Q: The target is the DUF6974 domain-containing protein from Alphaproteobacteria, and the binder is a nanobody. Residue numbers simply count along each chain.

Target sequence: MLVNFTSGVFRSEKEMELYQFRWSQVRDKYLPLLREQGLVRYAGMKIWNKHGKTQMGWLFEYSDPEAYKRCQSIFKEIEADMGDLELQLTAYRGVVIEDYDWKS

Starting nanobody: QVQLQESGGGLVQAGSSLRLACAATGSTVNIIFTGWYRQAPGKQRGMVAIIFSDGSTKYADSVKGRFTISRDNAKNTVYLQMNSLKPEDTATYYCHARQMIYHGDDSTLLSYWGQGTQVTVSS

Folding the sequences together gives this model.
Amino acid sequence: MLVNFTSGVFRSEKEMELYQFRWSQVRDKYLPLLREQGLVRYAGMKIWNKHGKTQMGWLFEYSDPEAYKRCQSIFKEIEADMGDLELQLTAYRGVVIEDYDWKS
Amino acid sequence: QVQLQESGGGLVQAGSSLRLACAATGSTVNIIFTGWYRQAPGKQRGMVAIIFSDGSTKYADSVKGRFTISRDNAKNTVYLQMNSLKPEDTATYYCHARQMIYHGDDSTLLSYWGQGTQVTVSS
Repeated sequence: MLVNFTSGVFRSEKEMELYQFRWSQVRDKYLPLLREQGLVRYAGMKIWNKHGKTQMGWLFEYSDPEAYKRCQSIFKEIEADMGDLELQLTAYRGVVIEDYDWKS
Repeated sequence: QVQLQESGGGLVQAGSSLRLACAATGSTVNIIFTGWYRQAPGKQRGMVAIIFSDGSTKYADSVKGRFTISRDNAKNTVYLQMNSLKPEDTATYYCHARQMIYHGDDSTLLSYWGQGTQVTVSS
């Protein structure tokens, strides 16, 4: 399993909120497509502990590295639908070496 | 640092054709896509056609079969050929480009808009 965590830094709270709103308008189209290509889990978050930054994070869990590759064309389509908001992206990608899930 | 300049708009009769051009200047590396958007008075700006860096395209349903987006890489220019124009195509047409700038493993997504060109289709 491969995990990607991406953070995005926005120019303002309003732009961050608009980005999340636009995602909420299209996610029902794209999440099933991503799942079909091997996205296992998605979690979006507002990052609160970075002073002076307006920041979101997105956690993506993929069944394998090939699933990650297959999803990239879908993310290209998502960016075309998300429009024109500017942000700085930082991504971390890793292969899972320990995995515990105690939620029932 | 990308500048976009539209041209080719005008007043035409229904059924006519127009060709819009969007010339890009400046630092044009890593453009993810370039596209045409339009806005009529009292409406939100909407996508018309997009051409991605790999040459694939996307169209709004209302223009499929009538409009064709294309790119001339030698001129850094994207064209919108608009055939069989209808009064409902009347709008200001904007060129939009989306750029990914890499800083090692980090990146920045940027957007650029032209000033717009008016297309008016009379019945």

Every structure and every binding outcome discussed here is computed by modelling, not measured. The starting design is the first template. If Leu109 to Ile were made in CDR3, would predicted binding to the target suffer?

A: Yes, binding is predicted to suffer, by a plain margin. In the template, Leu109 pairs backbone to backbone with the target's Leu87 and rests its side chain on target Leu87 and Leu89. With Ile, the model no longer settles on a reliable pose, so no new contacts can be read. Ile is as greasy as Leu but branches differently, so side-chain shape probably matters here.

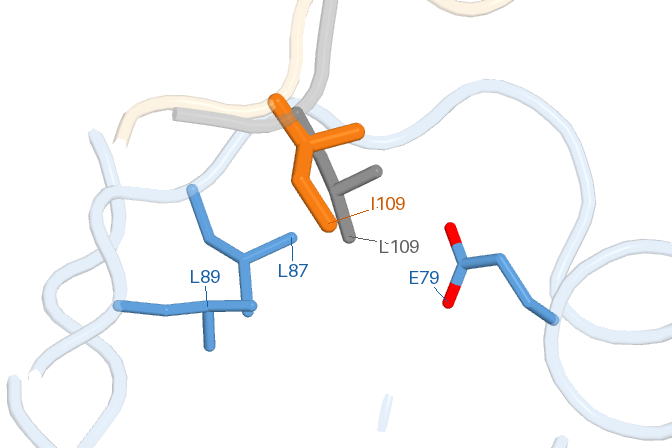
Leu109 to Ile, with the old side chain in gray, the new one in orange and target residues Glu79, Leu87 and Leu89 in blue. In every panel, a dashed line is a polar contact in that particular model; the text counts only contacts that most of the models share.

Q: The template is still the starting design. Do Phe52 to Pro and Asp54 to Glu in CDR2, with Leu110 to Phe in CDR3, render the binder less effective by prediction?

A: Yes, far less effective, as modelled. Phe52 lies against the target's Lys76 and Ala80, Asp54 forms a salt bridge with Lys76, and Leu110 touches target Glu86. None of these contacts can be confirmed in the new design, whose placement is uncertain. Pro offers no aromatic ring to cover Lys76 and Ala80, which may contribute, but three mutations came together and the loss can't be assigned to one.

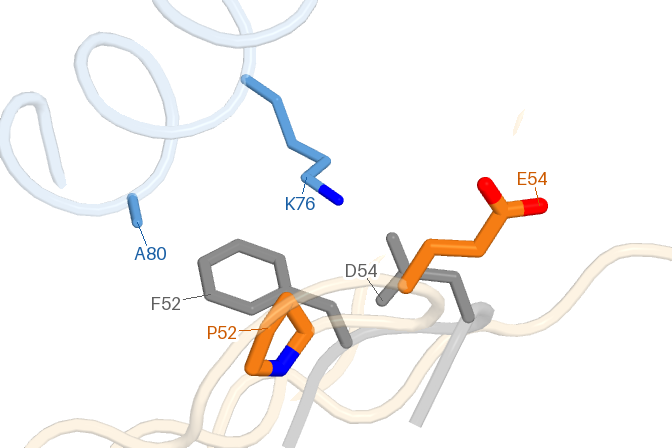
Phe52 to Pro and Asp54 to Glu, laid onto the earlier design's pose, near target Lys76 and Ala80.

Q: Report the expected binding outcome of Arg98 to Pro, Thr108 to Ser and Leu109 to Ala, all in CDR3, relative to the same template.

A: Likely much impaired. Arg98 makes a salt bridge with the target's Glu79, lies against Asp84, and its side chain hydrogen-bonds to the backbone of Leu85. Thr108 touches target Gln88, and Leu109 covers Leu87 and Leu89. The altered design has no dependable pose. Pro cannot supply Arg's positive charge to Glu79, and Ala is smaller than Leu; either could plausibly hurt, but the design doesn't separate them.

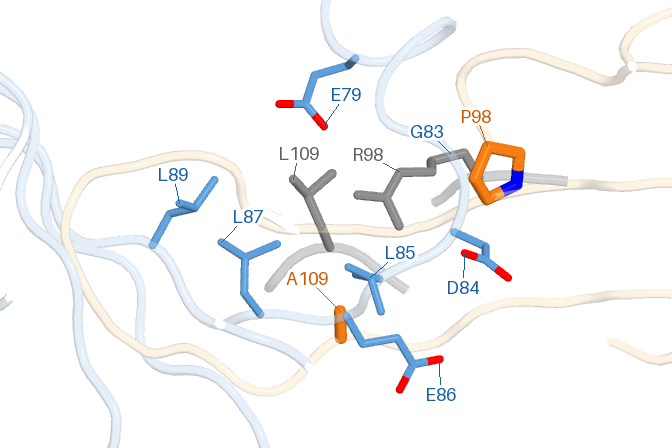
Arg98 to Pro and Leu109 to Ala, laid onto the earlier design's pose, with target residues Glu79, Gly83 to Leu87 and Leu89.

Q: The template hasn't changed. If Ser111 to Lys were made near the end of CDR3, would binding be predicted to suffer?

A: Yes, and badly, according to the prediction. The side chain of Ser111 hydrogen-bonds to the backbone of the target's Asp84 and lies against that residue, while Ser111's own backbone bonds to Glu86. With Lys, the modelled pose becomes unreliable. Lys has the right charge for this acidic stretch, so the likelier problem is its length in a place occupied by a small side chain.

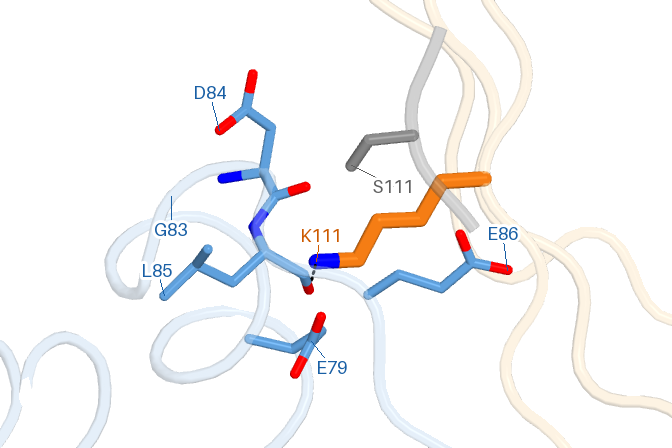
Ser111 to Lys, with target residues Glu79, Gly83, Asp84, Leu85 and Glu86.

Q: Now Leu109 again, from the same template. Does Leu109 to Thr render the binder less effective by prediction?

A: Yes, far less effective in the model. Leu109 holds its backbone pairing with target Leu87 and its greasy contact with Leu87 and Leu89; the Thr design gives no trustworthy pose in which to look for either. Thr is smaller and more polar than Leu, which probably suits these two leucines poorly.

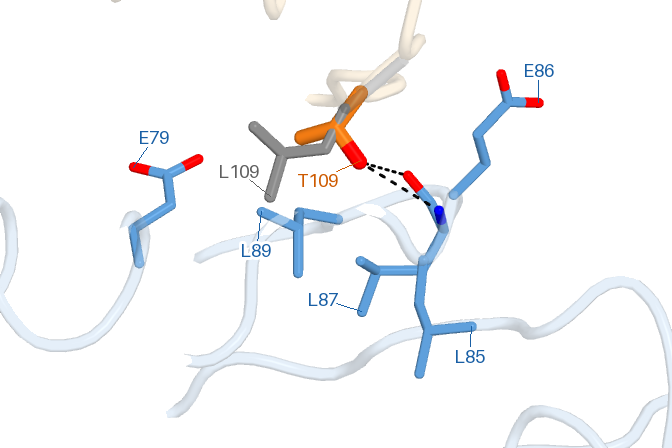
Leu109 to Thr, with target residues Glu79, Leu85, Glu86, Leu87 and Leu89.

Q: Report the expected binding outcome of Phe33 to Trp in CDR1, with Leu109 to Thr and Ser111 to Arg in CDR3, relative to that template.

A: Likely much impaired. Phe33 sits on the target's Ala80, Leu109 covers Leu87 and Leu89, and Ser111 bonds to Asp84 and Glu86. The model can't place the new design with confidence. Leu109 to Thr alone is already predicted to be very damaging, so this design says little about Trp33 or Arg111 individually.

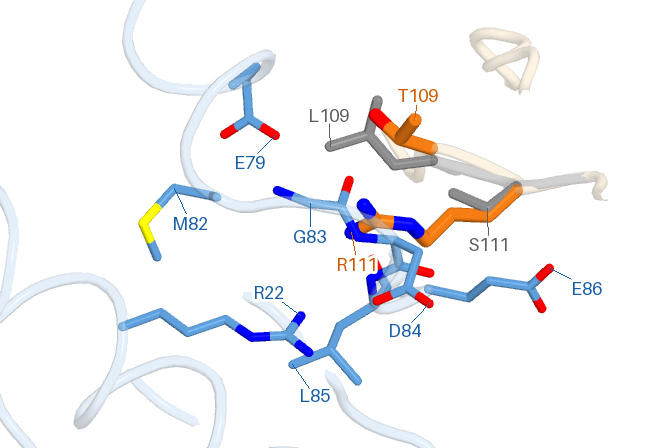
Leu109 to Thr and Ser111 to Arg, laid onto the earlier design's pose, with target residues Arg22, Glu79, Met82, Gly83, Asp84, Leu85 and Glu86.

Q: The starting design remains the template. If Phe52 to Arg and Ser56 to Pro were made in CDR2, along with Ser111 to Ala in CDR3, would predicted binding suffer?

A: Yes, it is predicted to be plainly weaker. Phe52 covers target Lys76 and Ala80, Ser56 makes only slight contact with Lys76, and Ser111 bonds to Asp84 and Glu86. The new pose is too uncertain to show what replaces them. Arg52 would bring positive charge towards Lys76, and Ala111 has no side-chain hydroxyl to bond with Asp84's backbone. Both are plausible costs, but neither is isolated.

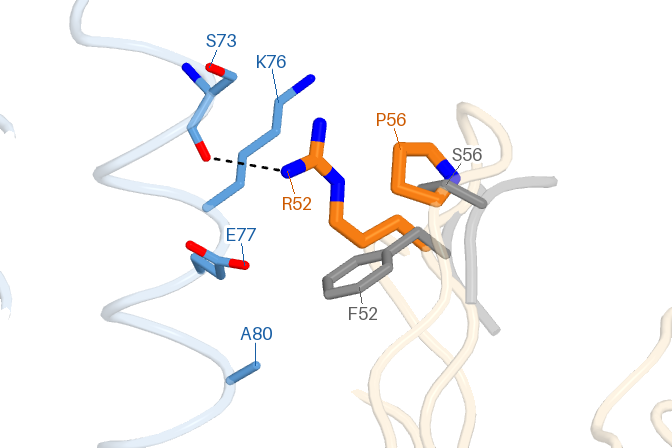
Phe52 to Arg and Ser56 to Pro, with target residues Ser73, Lys76, Glu77 and Ala80.

Q: Do Thr108 to Phe, Leu110 to Ser and Ser111 to Asp, a CDR3 set on the same template, render the binder less effective by prediction?

A: Yes, far less effective, as computed. Thr108 touches the target's Gln88, Leu110 touches Glu86, and Ser111 bonds to Asp84 and Glu86. No firm pose survives the change. Asp111 would put a negative charge beside two target acids, a likely source of repulsion, though the other two mutations could share the blame.

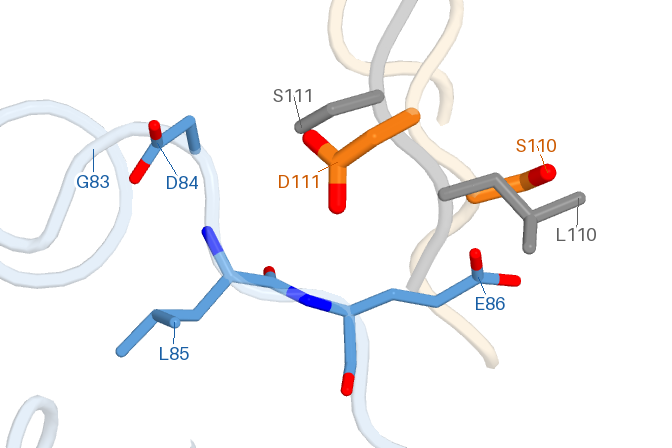
Leu110 to Ser and Ser111 to Asp, with target residues Gly83, Asp84, Leu85 and Glu86.

Q: Report the expected binding outcome of Phe33 to Tyr in CDR1, with Ser107 to Tyr and Leu109 to Ile in CDR3, relative to the template.

A: Likely much impaired. Phe33 rests on target Ala80, Ser107 pairs backbone to backbone with Leu89, and Leu109 does the same with Leu87. The model gives no clear pose for the new design. Leu109 to Ile is predicted to weaken binding on its own; the larger loss here may owe something to the bulk of Tyr107, but Tyr33 changes too.

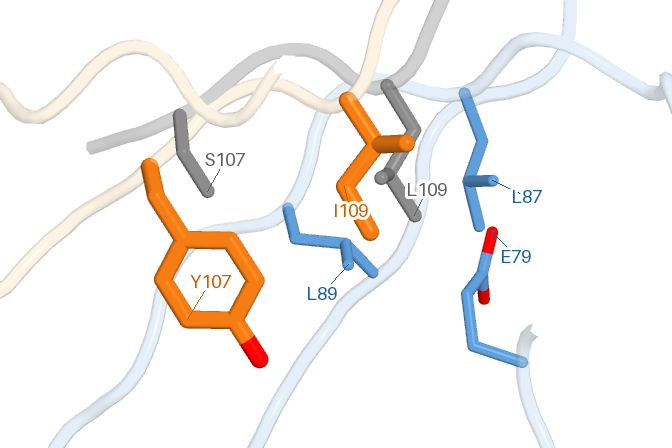
Ser107 to Tyr and Leu109 to Ile, with target residues Glu79, Leu87 and Leu89.

Q: Still from the starting design, if Lys58 to Arg were made in CDR2, with Arg98 to Lys and Asp105 to Asn in CDR3, would predicted binding suffer?

A: No, binding is predicted to improve plainly, so all three mutations enter the template. Lys58 had a salt bridge with the target's Asp81 but lay near Lys29, a like charge. Arg58 bridges both Glu77 and Asp81, and its side chain also bonds to Tyr30 and to Glu77's backbone. Lys98 keeps the salt bridge with Glu79, now bonding to the backbone of Glu79 and Gly83 instead of Leu85. Asp105 had no steady contact; Asn105 makes only slight ones with Leu89, Thr90 and Ala91. Elsewhere, Ile32 and Ser53 gain contact with Lys76, while Leu110 loses its firm contact with Glu86 and Ser111 its bond to Asp84's backbone. Arg58's added contacts with acidic residues are a likely help, but the gain belongs to the set.

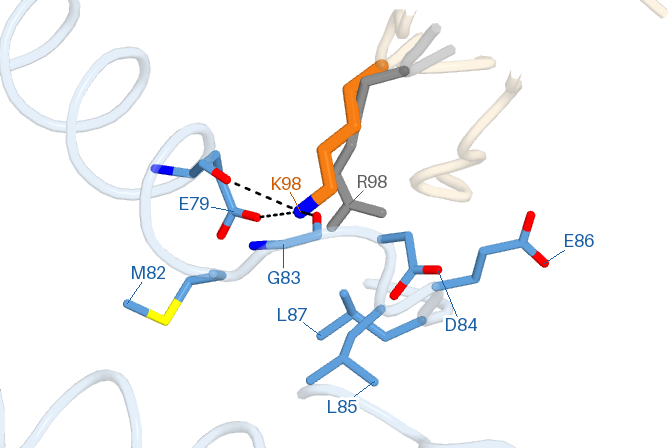
Arg98 to Lys, with target residues Glu79 and Met82 to Leu87.

Q: The template now carries Arg58, Lys98 and Asn105. Does Ser107 to Asn in CDR3 render it less effective by prediction?

A: Yes, far less effective in the model. Ser107 pairs with the target's Leu89 through backbone alone, a contact that any residue could in principle make. Yet the Asn design has no reliable pose. Asn is larger than Ser, so tight space around this position is a reasonable guess.

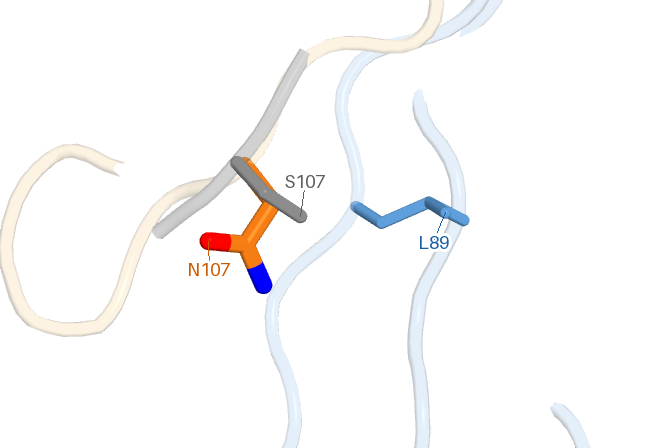
Ser107 to Asn, with target residue Leu89.

Q: Report the expected binding outcome of Arg58 to Thr in CDR2, with Leu109 to Ile and Leu110 to Asp in CDR3, relative to this template.

A: Likely much impaired. Arg58 holds Tyr30, Glu77 and Asp81 of the target, Leu109 lies on Glu79 and Leu87, and Leu110 only grazes Glu86. The new pose can't be trusted. Thr58 gives up a positive charge facing acids and Asp110 adds a negative one near Glu86, both unfavorable on charge grounds, but their shares of the loss are unknown.

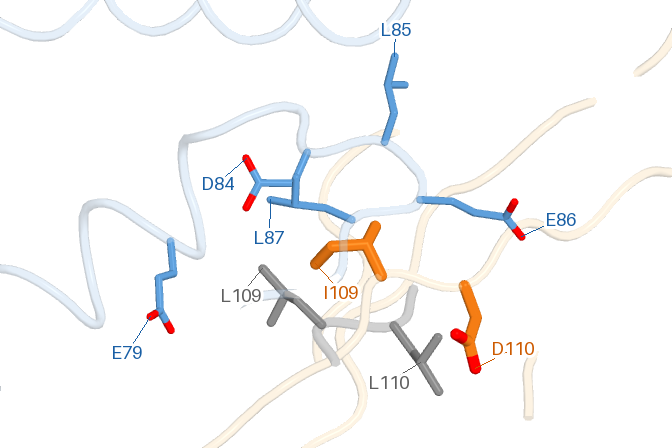
Leu109 to Ile and Leu110 to Asp, with target residues Glu79 and Asp84 to Leu87.

Q: On the same template, if Met100 to Gln were made in CDR3, would predicted binding suffer?

A: No, it is predicted to improve plainly, and Gln100 joins the template. The contacts don't explain why: Met100 sat against the target's Leu89, whereas Gln100 makes only slight contact with it. Nearby, Lys98 gains side-chain contact with Glu79 but loses its bond to that residue's backbone. Evidently a greasy side chain isn't required at 100 in the model.

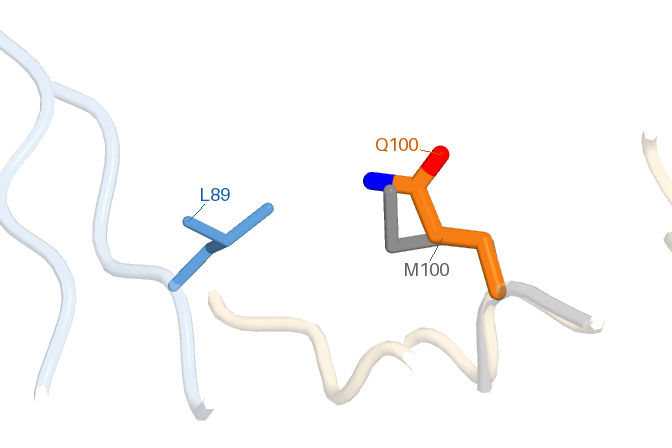
Met100 to Gln, with target residue Leu89.

Q: With Gln100 in place, does Asn105 to Arg in CDR3 render the binder less effective by prediction?

A: Yes, plainly less effective, as modelled, even though contacts are added. Asn105 only brushes Leu89, Thr90 and Ala91 of the target. Arg105 lies against Thr90 and Tyr92 and pairs backbone to backbone with Ala91, while Phe33 loses its contact with Glu79. That one loss hardly accounts for the result, so the cause stays open. The template keeps Asn105.

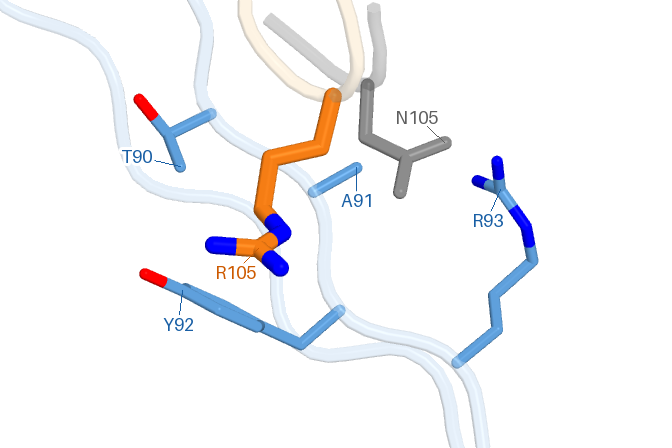
Asn105 to Arg, with target residues Thr90, Ala91, Tyr92 and Arg93.

Q: Report the expected binding outcome of Asn105 to Ala, Ser107 to Glu and Leu109 to Phe, all in CDR3, relative to the template.

A: Likely much impaired. Ser107 pairs with target Leu89, and Leu109 covers Glu79, Leu87 and Leu89; Asn105 contributes little. No convincing pose emerges for the new design. Phe109 is greasy but bulkier than Leu, and Glu107 is both larger than Ser and charged, so crowding is a fair suspicion, without showing which mutation matters most.

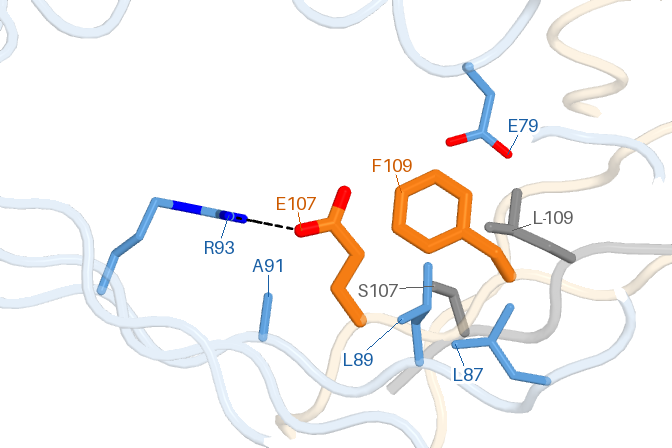
Ser107 to Glu and Leu109 to Phe, with target residues Glu79, Leu87, Leu89, Ala91 and Arg93.

Q: The template is unchanged. If Leu110 to Lys were made in CDR3, would predicted binding suffer?

A: No, binding is predicted to improve plainly, and Lys110 is carried forward. Leu110 was only grazing the target's Glu86, a charged residue to which a greasy side chain has little to offer. Lys110 lies against Glu86 and forms a salt bridge with it. As a lone mutation, this ties the predicted gain to position 110, and the opposite charges are its likely source.

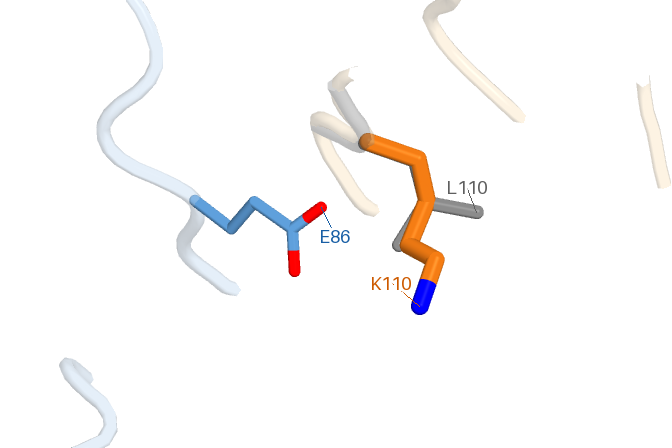
Leu110 to Lys, with target residue Glu86.

Q: With Lys110 in the template, does Ser111 to Ile in CDR3 render the binder less effective by prediction?

A: Yes, far less effective in the model. Here the pose is clear enough to compare. Ile111 keeps the backbone bond to the target's Glu86 and touches both Asp84 and Glu86, but the side-chain bond from Ser111 to Asp84's backbone is gone. Ile32 and Phe33 also lose contact with Glu79, and Lys98 trades its bond to Leu85's backbone for one to Glu79's. A greasy side chain that cannot hydrogen-bond is probably a poor match for this polar spot.

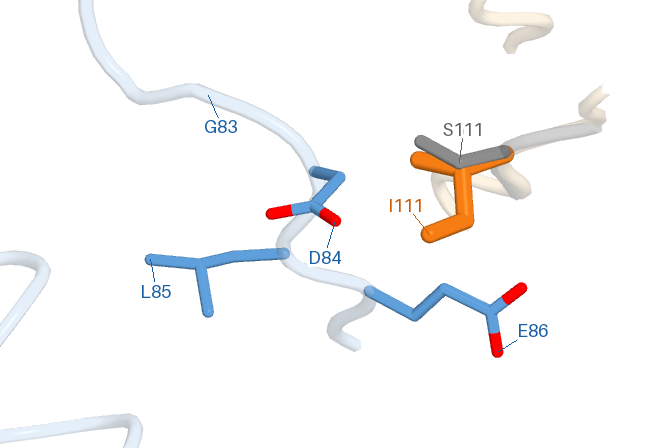
Ser111 to Ile, with target residues Gly83, Asp84, Leu85 and Glu86.

Q: Report the expected binding outcome of Phe33 to Trp in CDR1, with Leu109 to His and Ser111 to Asp in CDR3, relative to the template.

A: Likely much impaired. Phe33 covers the target's Glu79 and Ala80, Leu109 covers Glu79, Leu87 and Leu89, and Ser111 bonds to Asp84 and Glu86. The new design's pose is unreliable. His109 is more polar than Leu, and Asp111 again sets negative charge beside target acids. Both probably count against it, in unknown proportion.

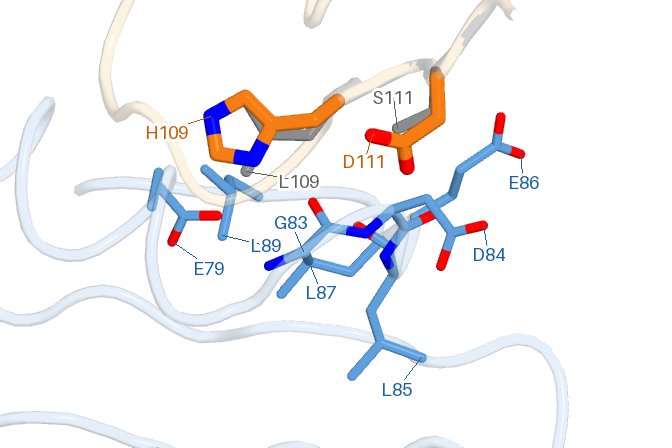
Leu109 to His and Ser111 to Asp, laid onto the earlier design's pose, with target residues Glu79, Gly83 to Leu87 and Leu89.

Q: From the same template, if His96 to Tyr were made in CDR3, would predicted binding suffer?

A: Yes, severely, by prediction. Yet Tyr96 still lies against the target's Asp84, just as His96 does. The differences are nearby: Ile32 and Leu109 lose contact with Glu79, and Lys98 bonds to Glu79's backbone rather than Leu85's. Such modest shifts don't fully explain so large a drop.

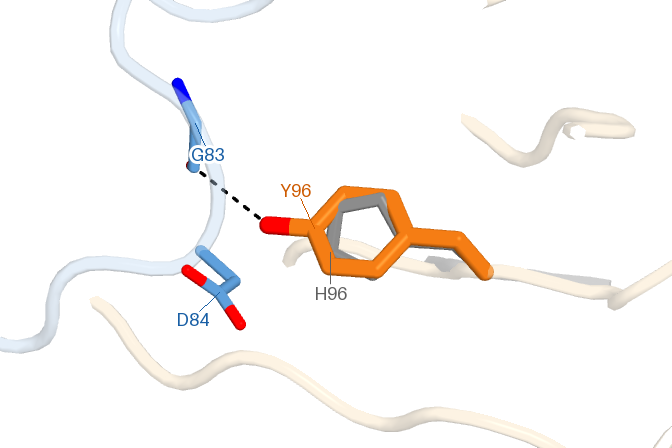
His96 to Tyr, with target residues Gly83 and Asp84.

Q: Which design is the overall best, then?

A: The template with Lys110, which is predicted to bind far better than the starting design. It differs by five mutations: Lys58 to Arg, Arg98 to Lys, Met100 to Gln, Asp105 to Asn and Leu110 to Lys. Its modelled pose is confident, but whether it truly binds is unknown.

Final design: QVQLQESGGGLVQAGSSLRLACAATGSTVNIIFTGWYRQAPGKQRGMVAIIFSDGSTRYADSVKGRFTISRDNAKNTVYLQMNSLKPEDTATYYCHAKQQIYHGNDSTLKSYWGQGTQVTVSS

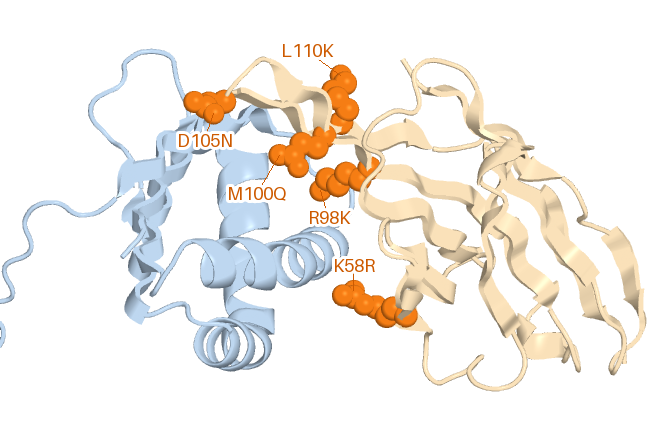
The whole final complex, with the target in pale blue, the binder in pale orange and the side chains that differ from the start as orange spheres.

Q: What does this target want from a binder?

A: The predictions favor positive charge facing its acids. Arg58 reaches Glu77's backbone, Asp81 and Tyr30, Lys98 pairs with Glu79, and Lys110 pairs with Glu86. Only Lys110 is shown to help by itself; Arg58 and Lys98 arrived together with Asn105.

In the middle of CDR3, the predictions favor keeping Leu109 against Leu87 and Leu89. Ile and Thr each weaken predicted binding alone, and Ala, Phe and His appear only in losing sets. Ser107 is best left small: Asn fails alone, Tyr and Glu in combination. Ser111 looks best as a small residue that can hydrogen-bond beside Asp84. Lys and Ile fail there alone, so positive charge isn't welcome everywhere near the acids; Ala, Arg and Asp fail only in sets.

His96 is worth keeping, since Tyr is predicted to be much worse, for reasons the contacts leave unclear. Position 100 tolerates polar Gln, and 105 does better with Asn than with Arg.

The evidence is softer for the aromatic patch, where Phe33 and Phe52 cover the helix around Lys76 and Ala80. Every replacement there came with other mutations and lost, so keeping both is the cautious choice. Asp106, which bonds to Thr90, and Trp113, which bonds to Asp84, were never varied, so their importance remains untested.